# Nanobody variants against the bacterial addiction module toxin RelE

Target, RelE: MIPKPNFTLIFAPEIIAHLRAIDKKYHNLIRETIAEQLSYTPLEITRNRKPMEQPAPFSATWELRFGSQNCFRVFYEVNTVEQTVLILAIGVKDREILLIGGEEVEL

Starting nanobody, numbered sequentially along its chain: EVQLVESGGGLVQAGGSLRLSCAASGFTFSFSAMGWYRQAPGKQRVVVASIRSTNITNYANSVKGRFTISRDNAKNTVYLQMNSLKPEDTAVYYCARLPLFAPKDGTSWGQGTQVTVSS

The two are predicted to dock like this:
Amino acid sequence: MIPKPNFTLIFAPEIIAHLRAIDKKYHNLIRETIAEQLSYTPLEITRNRKPMEQPAPFSATWELRFGSQNCFRVFYEVNTVEQTVLILAIGVKDREILLIGGEEVEL
Amino acid sequence: EVQLVESGGGLVQAGGSLRLSCAASGFTFSFSAMGWYRQAPGKQRVVVASIRSTNITNYANSVKGRFTISRDNAKNTVYLQMNSLKPEDTAVYYCARLPLFAPKDGTSWGQGTQVTVSS
Repeated sequence: MIPKPNFTLIFAPEIIAHLRAIDKKYHNLIRETIAEQLSYTPLEITRNRKPMEQPAPFSATWELRFGSQNCFRVFYEVNTVEQTVLILAIGVKDREILLIGGEEVEL
Repeated sequence: EVQLVESGGGLVQAGGSLRLSCAASGFTFSFSAMGWYRQAPGKQRVVVASIRSTNITNYANSVKGRFTISRDNAKNTVYLQMNSLKPEDTAVYYCARLPLFAPKDGTSWGQGTQVTVSS
């Protein structure tokens, strides 16, 4: 039996600014959750992970949801050939508003 | 600021080939999805091909098997190899950075490069 491969996590440079907009007390939770949820089975649909619905033509972007009242969002893409997960954005859902780097965005 | 500069267009006979290039700057290219769109006179701009940061590609049905999109992250460049060209491929071709979040991310466009395929 071949063991399940681990994925290497690669963070976009913009992530620094995204995290800066989130209270530092949550940074360890966010980092640990990304590592736990995305290092082994990033393409498995679960309560926390699913493909994004059509934000762009031919999108293959995924969404990880976690934290109190599922307020945190991590957007990522997976390269199965290179065994990498590209972390593209980290945000916070405040009521019905998604904030990335402290700025409102629409899905 | 995002800058996209297309090149490689021209006049070509049906059955011929062209290779389009798009030089990109002003954003982290290797983490961005890129696309080629085209607009024929009097028509809407439509997607032709896209390539993810992970090199996963997609094509419009009208160009499958004839066009190939590729990228070179070291050169911040995306390419469109167009083979077996037909008169209906005549259009202005635009390079685009595909948005992660619409409409906030917005689609960024180049100036376009004309491709004319004569019969």

Every structure and outcome here reflects a computed prediction of the interface rather than a laboratory measurement.

## Step 1: p.Phe101Thr

With p.Phe101Thr in CDR3, the nanobody is expected to be a much weaker binder than the start. Binder Phe101 rests against target Phe75, Ala89, Ile100, Val105 and Leu107, whereas the mutant cannot be placed reliably. Threonine is probably too small and polar for this hydrophobic patch. The start remains the working design.

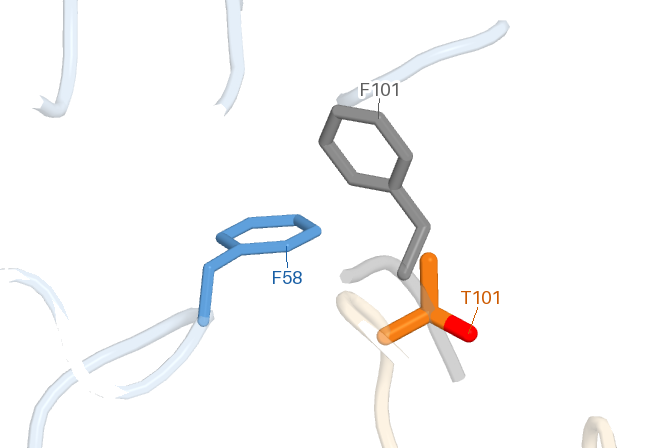
The p.Phe101Thr site and target Phe58, with the old binder overlaid on the new pose (old side chain gray, new orange, target residues blue). Each close-up shows one of several predicted models, with close polar atoms joined by dashes; the text goes by what most predictions agree on, which may be fewer bonds.

## Step 2: p.Phe31Tyr

The CDR1 mutation p.Phe31Tyr is expected to give a weaker binder and is dropped. Binder Phe31 contacts target Ile10, Phe11, Ala12, Pro13, Leu86 and Leu88. Tyrosine adds only a hydroxyl, yet the pose becomes uncertain, suggesting that this nonpolar site accommodates a polar group poorly.

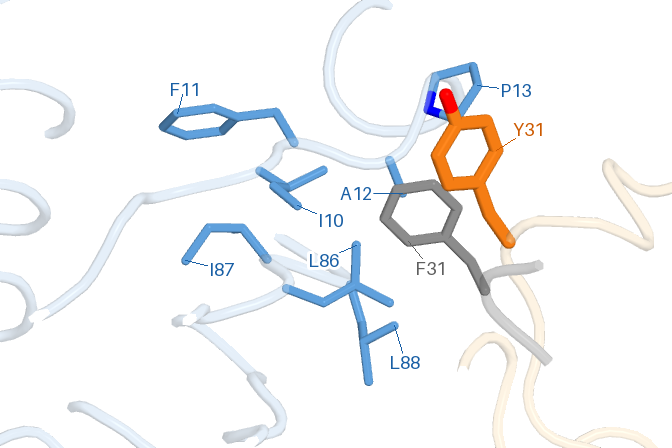
The p.Phe31Tyr site among target Ile10 to Pro13 and Leu86 to Leu88.

## Step 3: p.Pro99Arg + p.Lys104Ser

A much weaker binder is expected from p.Pro99Arg + p.Lys104Ser in CDR3, so neither is kept. Binder Pro99 has no consistent partner here, while Lys104 forms a salt bridge with target Glu103 and touches Glu104 and Val105. The variant has no dependable pose, and altered loop shape cannot be separated from the lost charge pair.

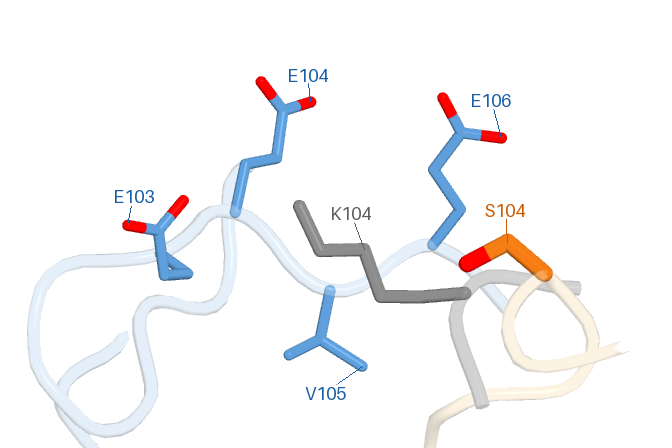
The p.Lys104Ser site beside target Glu103 to Glu106.

## Step 4: p.Thr28Ala + p.Phe31Ala

The CDR1 pair p.Thr28Ala + p.Phe31Ala is expected to make a far weaker binder and is set aside. Binder Thr28 touches target Pro13 and hydrogen-bonds to Glu14. Alanines supply neither that hydroxyl nor the ring of binder Phe31, and no reliable pose emerges. Either loss could be responsible.

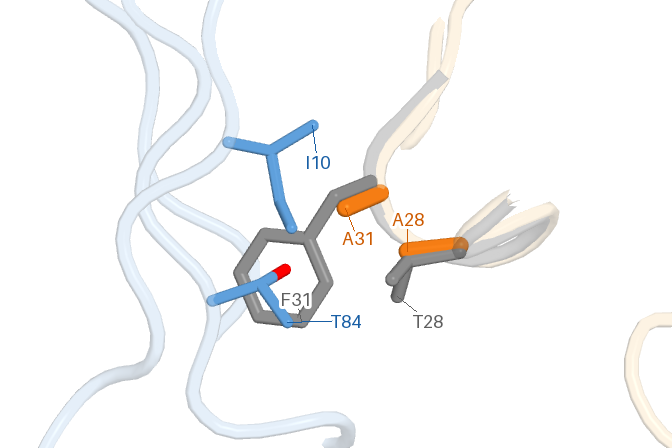
Overlay of the old binder on the new pose for p.Thr28Ala + p.Phe31Ala, with target Ile10 and Thr84.

## Step 5: p.Pro103Arg

Carrying p.Pro103Arg in CDR3, the variant is expected to be a stronger binder and becomes the working design. Proline lies against target Glu106, which arginine only grazes.

Elsewhere, binder Ser50 gains contact with target Pro57, Arg52 hydrogen-bonds to that residue's backbone, and Asn58 reaches target Ala56. Binder Phe31, Val47 and Ser53 lose their links to target Leu88, Phe58 and Glu77, respectively. The benefit may come from this resettling, since the arginine's own contact does not explain it.

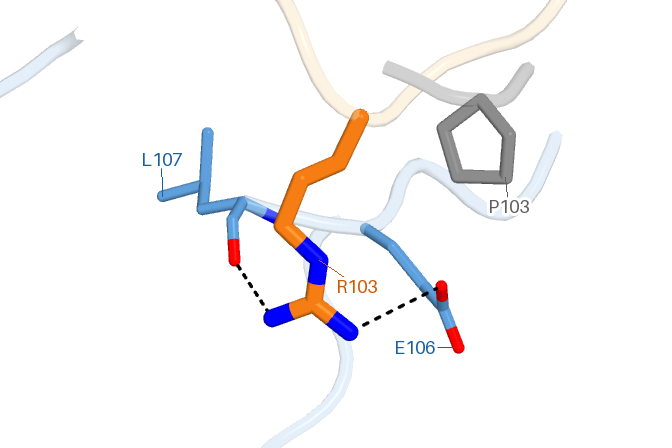
The p.Pro103Arg site with target Glu106 and Leu107.

## Step 6: p.Pro99Gln

The CDR3 mutation p.Pro99Gln is expected to yield a much weaker binder and is discarded. In the working design, binder Pro99 now sits against target Phe58; with glutamine, the placement is uncertain. Proline offers the aromatic ring a nonpolar surface and restrains the loop, roles a flexible polar residue probably cannot fill.

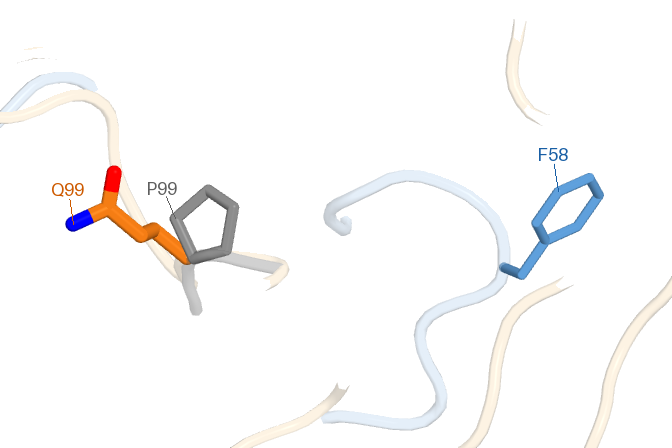
The p.Pro99Gln site with target Phe58.

## Step 7: p.Pro99Ala

At the same position, p.Pro99Ala is also expected to produce a far weaker binder, so proline stays. Alanine holds no lasting contact with target Phe58. Binder Leu100 gains target Thr61, but CDR2 loses packing against target Ala56, Pro57 and Ala60. Being small and nonpolar is apparently insufficient, which points to the proline ring itself.

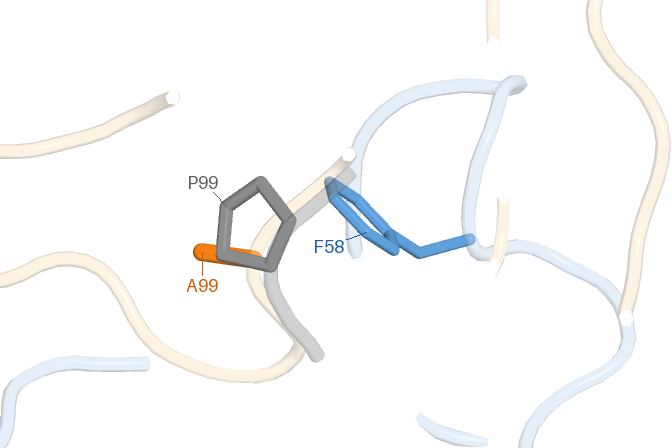
The p.Pro99Ala site with target Phe58.

## Step 8: p.Pro99Gly + p.Leu100Ile

Combining p.Pro99Gly + p.Leu100Ile in CDR3 is expected to give a much weaker binder, and neither carries forward. Glycine gives up target Phe58 and merely brushes Gln54 and Thr61. Isoleucine keeps target Phe75 but trades Leu88 for Met52 and Leu107.

The nanobody shifts, regaining some starting contacts while its Arg52 loses hydrogen bonds to target Pro57 and Thr61. This fits a need for proline, although the two mutations' effects cannot be separated.

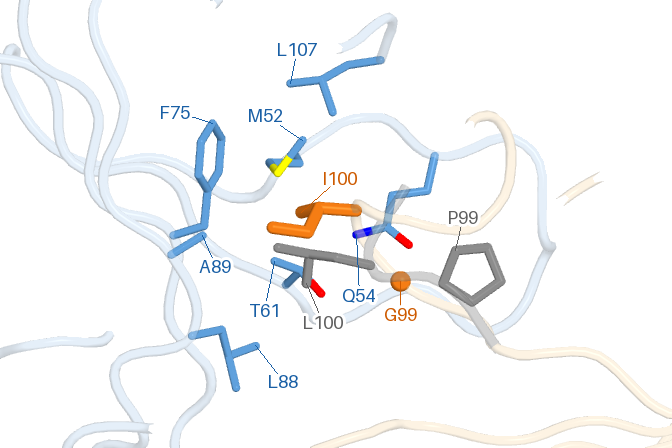
The p.Pro99Gly + p.Leu100Ile sites with target residues including Met52, Gln54, Thr61, Phe75, Leu88 and Leu107.

## Step 9: p.Ser30Arg

With p.Ser30Arg in CDR1, the variant is expected to be a comparable binder, and the working design stands. Serine has no regular partner, whereas arginine leans on target Ile10. Binder Phe31 also regains target Leu88, and binder Thr54 adds a backbone hydrogen bond to target Asn79. Extra contacts need not raise predicted affinity.

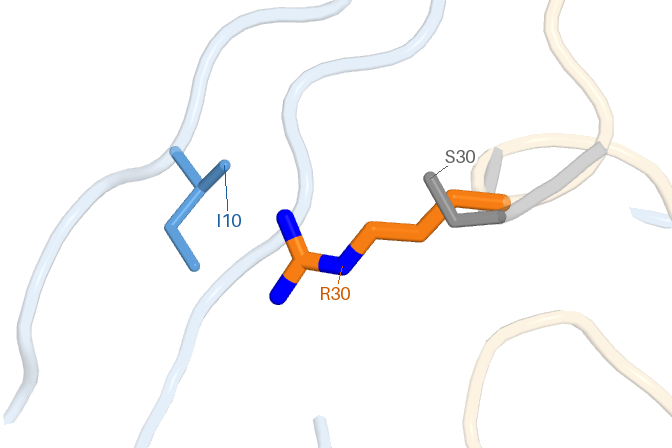
The p.Ser30Arg site with target Ile10.

## Step 10: p.Lys104Arg

The CDR3 mutation p.Lys104Arg leaves expected binding about the same and is not adopted. Binder Lys104 no longer has a stable contact in the working design. Arginine preserves the charge and reaches target Val105, while binder Asn58 hydrogen-bonds to the backbone of target Ala56, without evident benefit.

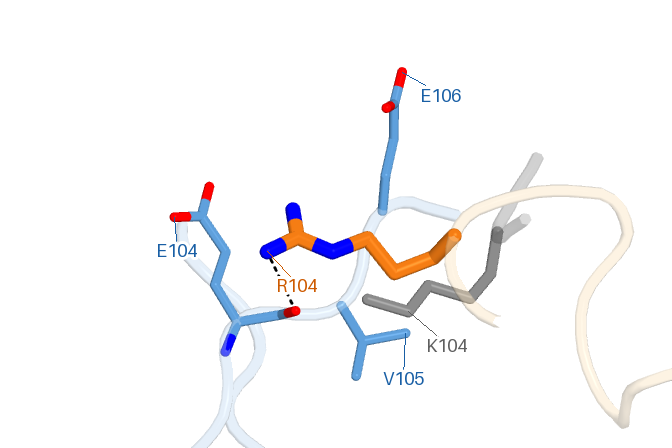
The p.Lys104Arg site beside target Glu104, Val105 and Glu106.

## Step 11: p.Thr54Leu + p.Phe101Val

Spanning CDR2 and CDR3, p.Thr54Leu + p.Phe101Val is expected to make a far weaker binder and is rejected. Binder Thr54 contacts target Glu77, Val78, Asn79 and Leu86, and binder Phe101 covers the hydrophobic patch, now including target Met52. The variant cannot be positioned with confidence. Losing the ring is a plausible cause given step 1, but leucine may contribute.

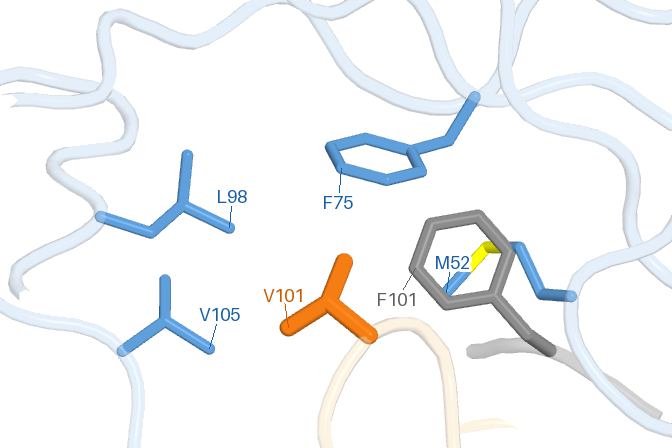
Overlay of the old binder on the new pose at p.Phe101Val, with target Met52, Phe75, Leu98 and Val105.

## Step 12: p.Ala102Ser

From p.Ala102Ser in CDR3, a weaker binder is expected, so alanine remains. Binder Ala102 makes a backbone hydrogen bond to target Gln54 and nestles against Pro55 and Phe58. Serine instead pairs backbone to backbone with target Glu106, and binder Asn58 leaves target Ala56. The hydroxyl may suit alanine's nonpolar niche poorly.

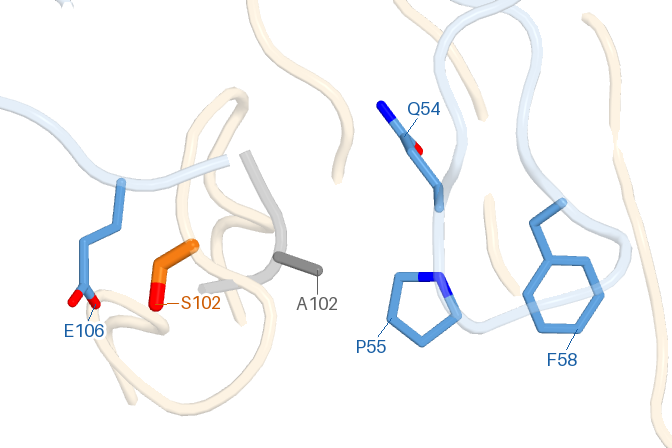
The p.Ala102Ser site with target Gln54, Pro55, Phe58 and Glu106.

## Step 13: p.Arg52Tyr

The CDR2 variant p.Arg52Tyr is expected to be a much weaker binder and is dropped. Binder Arg52 forms a salt bridge with target Glu77, hydrogen-bonds to Thr61 and the Pro57 backbone, and touches Ala60. Tyrosine yields no trustworthy pose, probably because a neutral ring cannot reproduce this charged network.

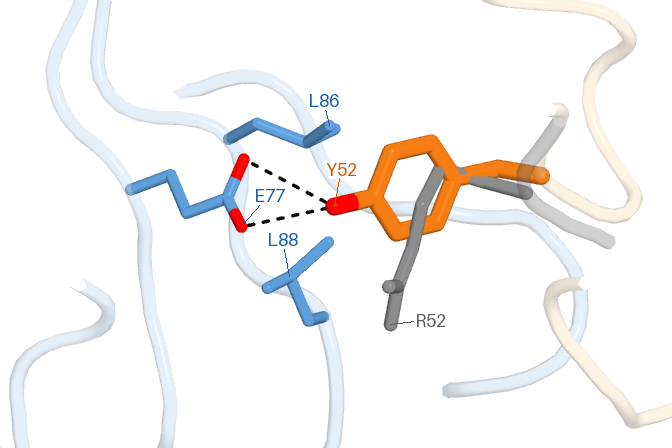
Overlay of the old binder on the new pose at p.Arg52Tyr, with target Glu77, Leu86 and Leu88.

## Step 14: p.Thr54Ala

The CDR2 mutation p.Thr54Ala is expected to give a much stronger binder and joins the working design. Alanine retains target Glu77, Val78 and Asn79 while releasing Leu86, and binder Ser53 recovers its hydrogen bond to target Glu77. A smaller side chain may let the loop fit this strand better, consistent with step 11, although leucine is not isolated there.

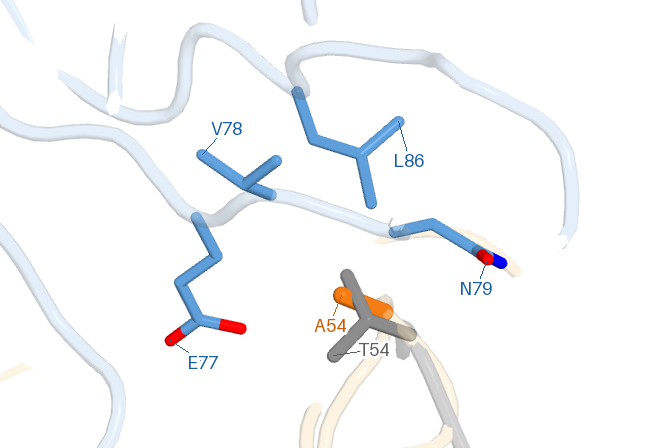
The p.Thr54Ala site with target Glu77, Val78, Asn79 and Leu86.

## Step 15: p.Arg103Trp

With p.Arg103Trp in CDR3, a far weaker binder is expected, and arginine is retained. Binder Arg103 now lies along target Leu107 and hydrogen-bonds to its backbone. Tryptophan contacts target Val105 instead, which apparently does not compensate for losing that bond or the positive charge near the target's acidic end.

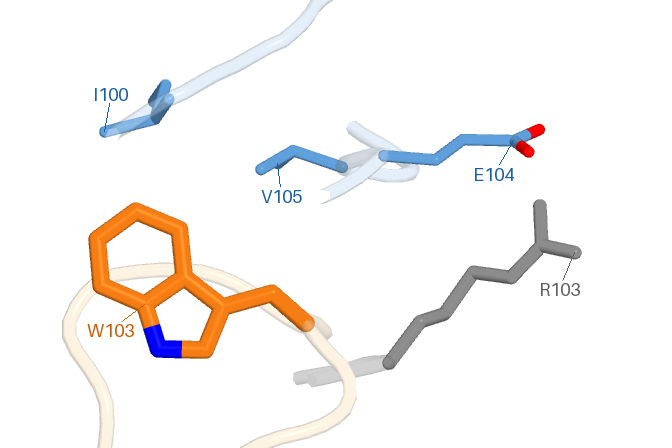
Overlay of the old binder on the new pose at p.Arg103Trp, with target Ile100, Glu104 and Val105.

## Step 16: p.Ser53Pro + p.Lys104Asp

Spanning CDR2 and CDR3, p.Ser53Pro + p.Lys104Asp is expected to make a stronger binder, and both are kept. Proline replaces serine's hydrogen bond to target Glu77 with packing against Glu77 and Leu88, while binder Ala54 gains a backbone hydrogen bond to that glutamate. Aspartate, like lysine, only skims target Glu106. The contact changes center on CDR2, but neither mutation can take sole credit.

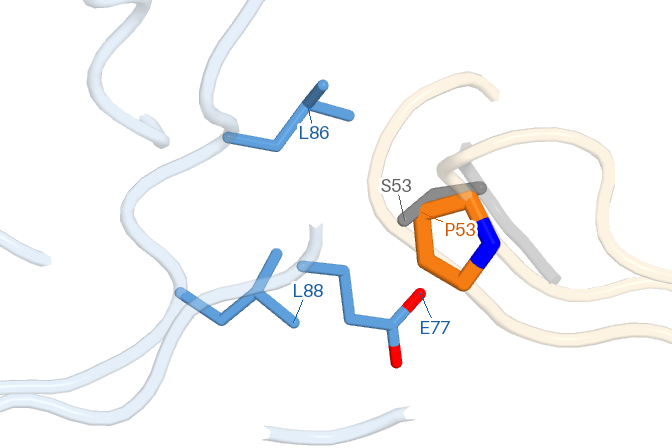
The p.Ser53Pro site with target Glu77, Leu86 and Leu88.

## What the predictions favor

The best design overall carries p.Ser53Pro + p.Thr54Ala + p.Pro103Arg + p.Lys104Asp. Its interface is confidently modelled, and it is expected to be a much stronger binder than the start.

Final nanobody: EVQLVESGGGLVQAGGSLRLSCAASGFTFSFSAMGWYRQAPGKQRVVVASIRPANITNYANSVKGRFTISRDNAKNTVYLQMNSLKPEDTAVYYCARLPLFARDDGTSWGQGTQVTVSS

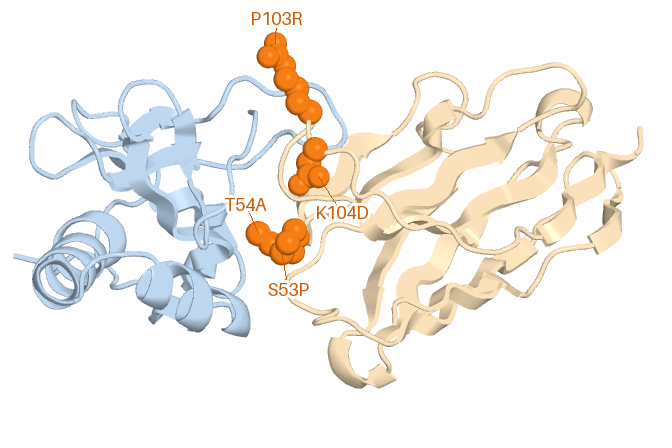
The final complex, with RelE pale blue, the nanobody pale orange and side chains that differ from the start as orange spheres.

The predictions favor two phenylalanine anchors: binder Phe31 against target Ile10 to Pro13, Leu86 and Leu88, and binder Phe101 on the hydrophobic patch around target Phe75. In CDR2, they favor Arg52 paired with target Glu77 and a small alanine at position 54. In CDR3, they favor compact, nonpolar Pro99 and Ala102 against target Phe58, with binder Arg103 reaching the backbone of target Leu107. Binder Pro53 and Asp104 are supported only as a pair, and arginine at binder position 30 or 104 makes little difference.

The binder changes to avoid, by these predictions, are shrinking the aromatic anchors, adding a hydroxyl at position 31 or 102, replacing Pro99, and exchanging Arg52 or Arg103 for an aromatic residue.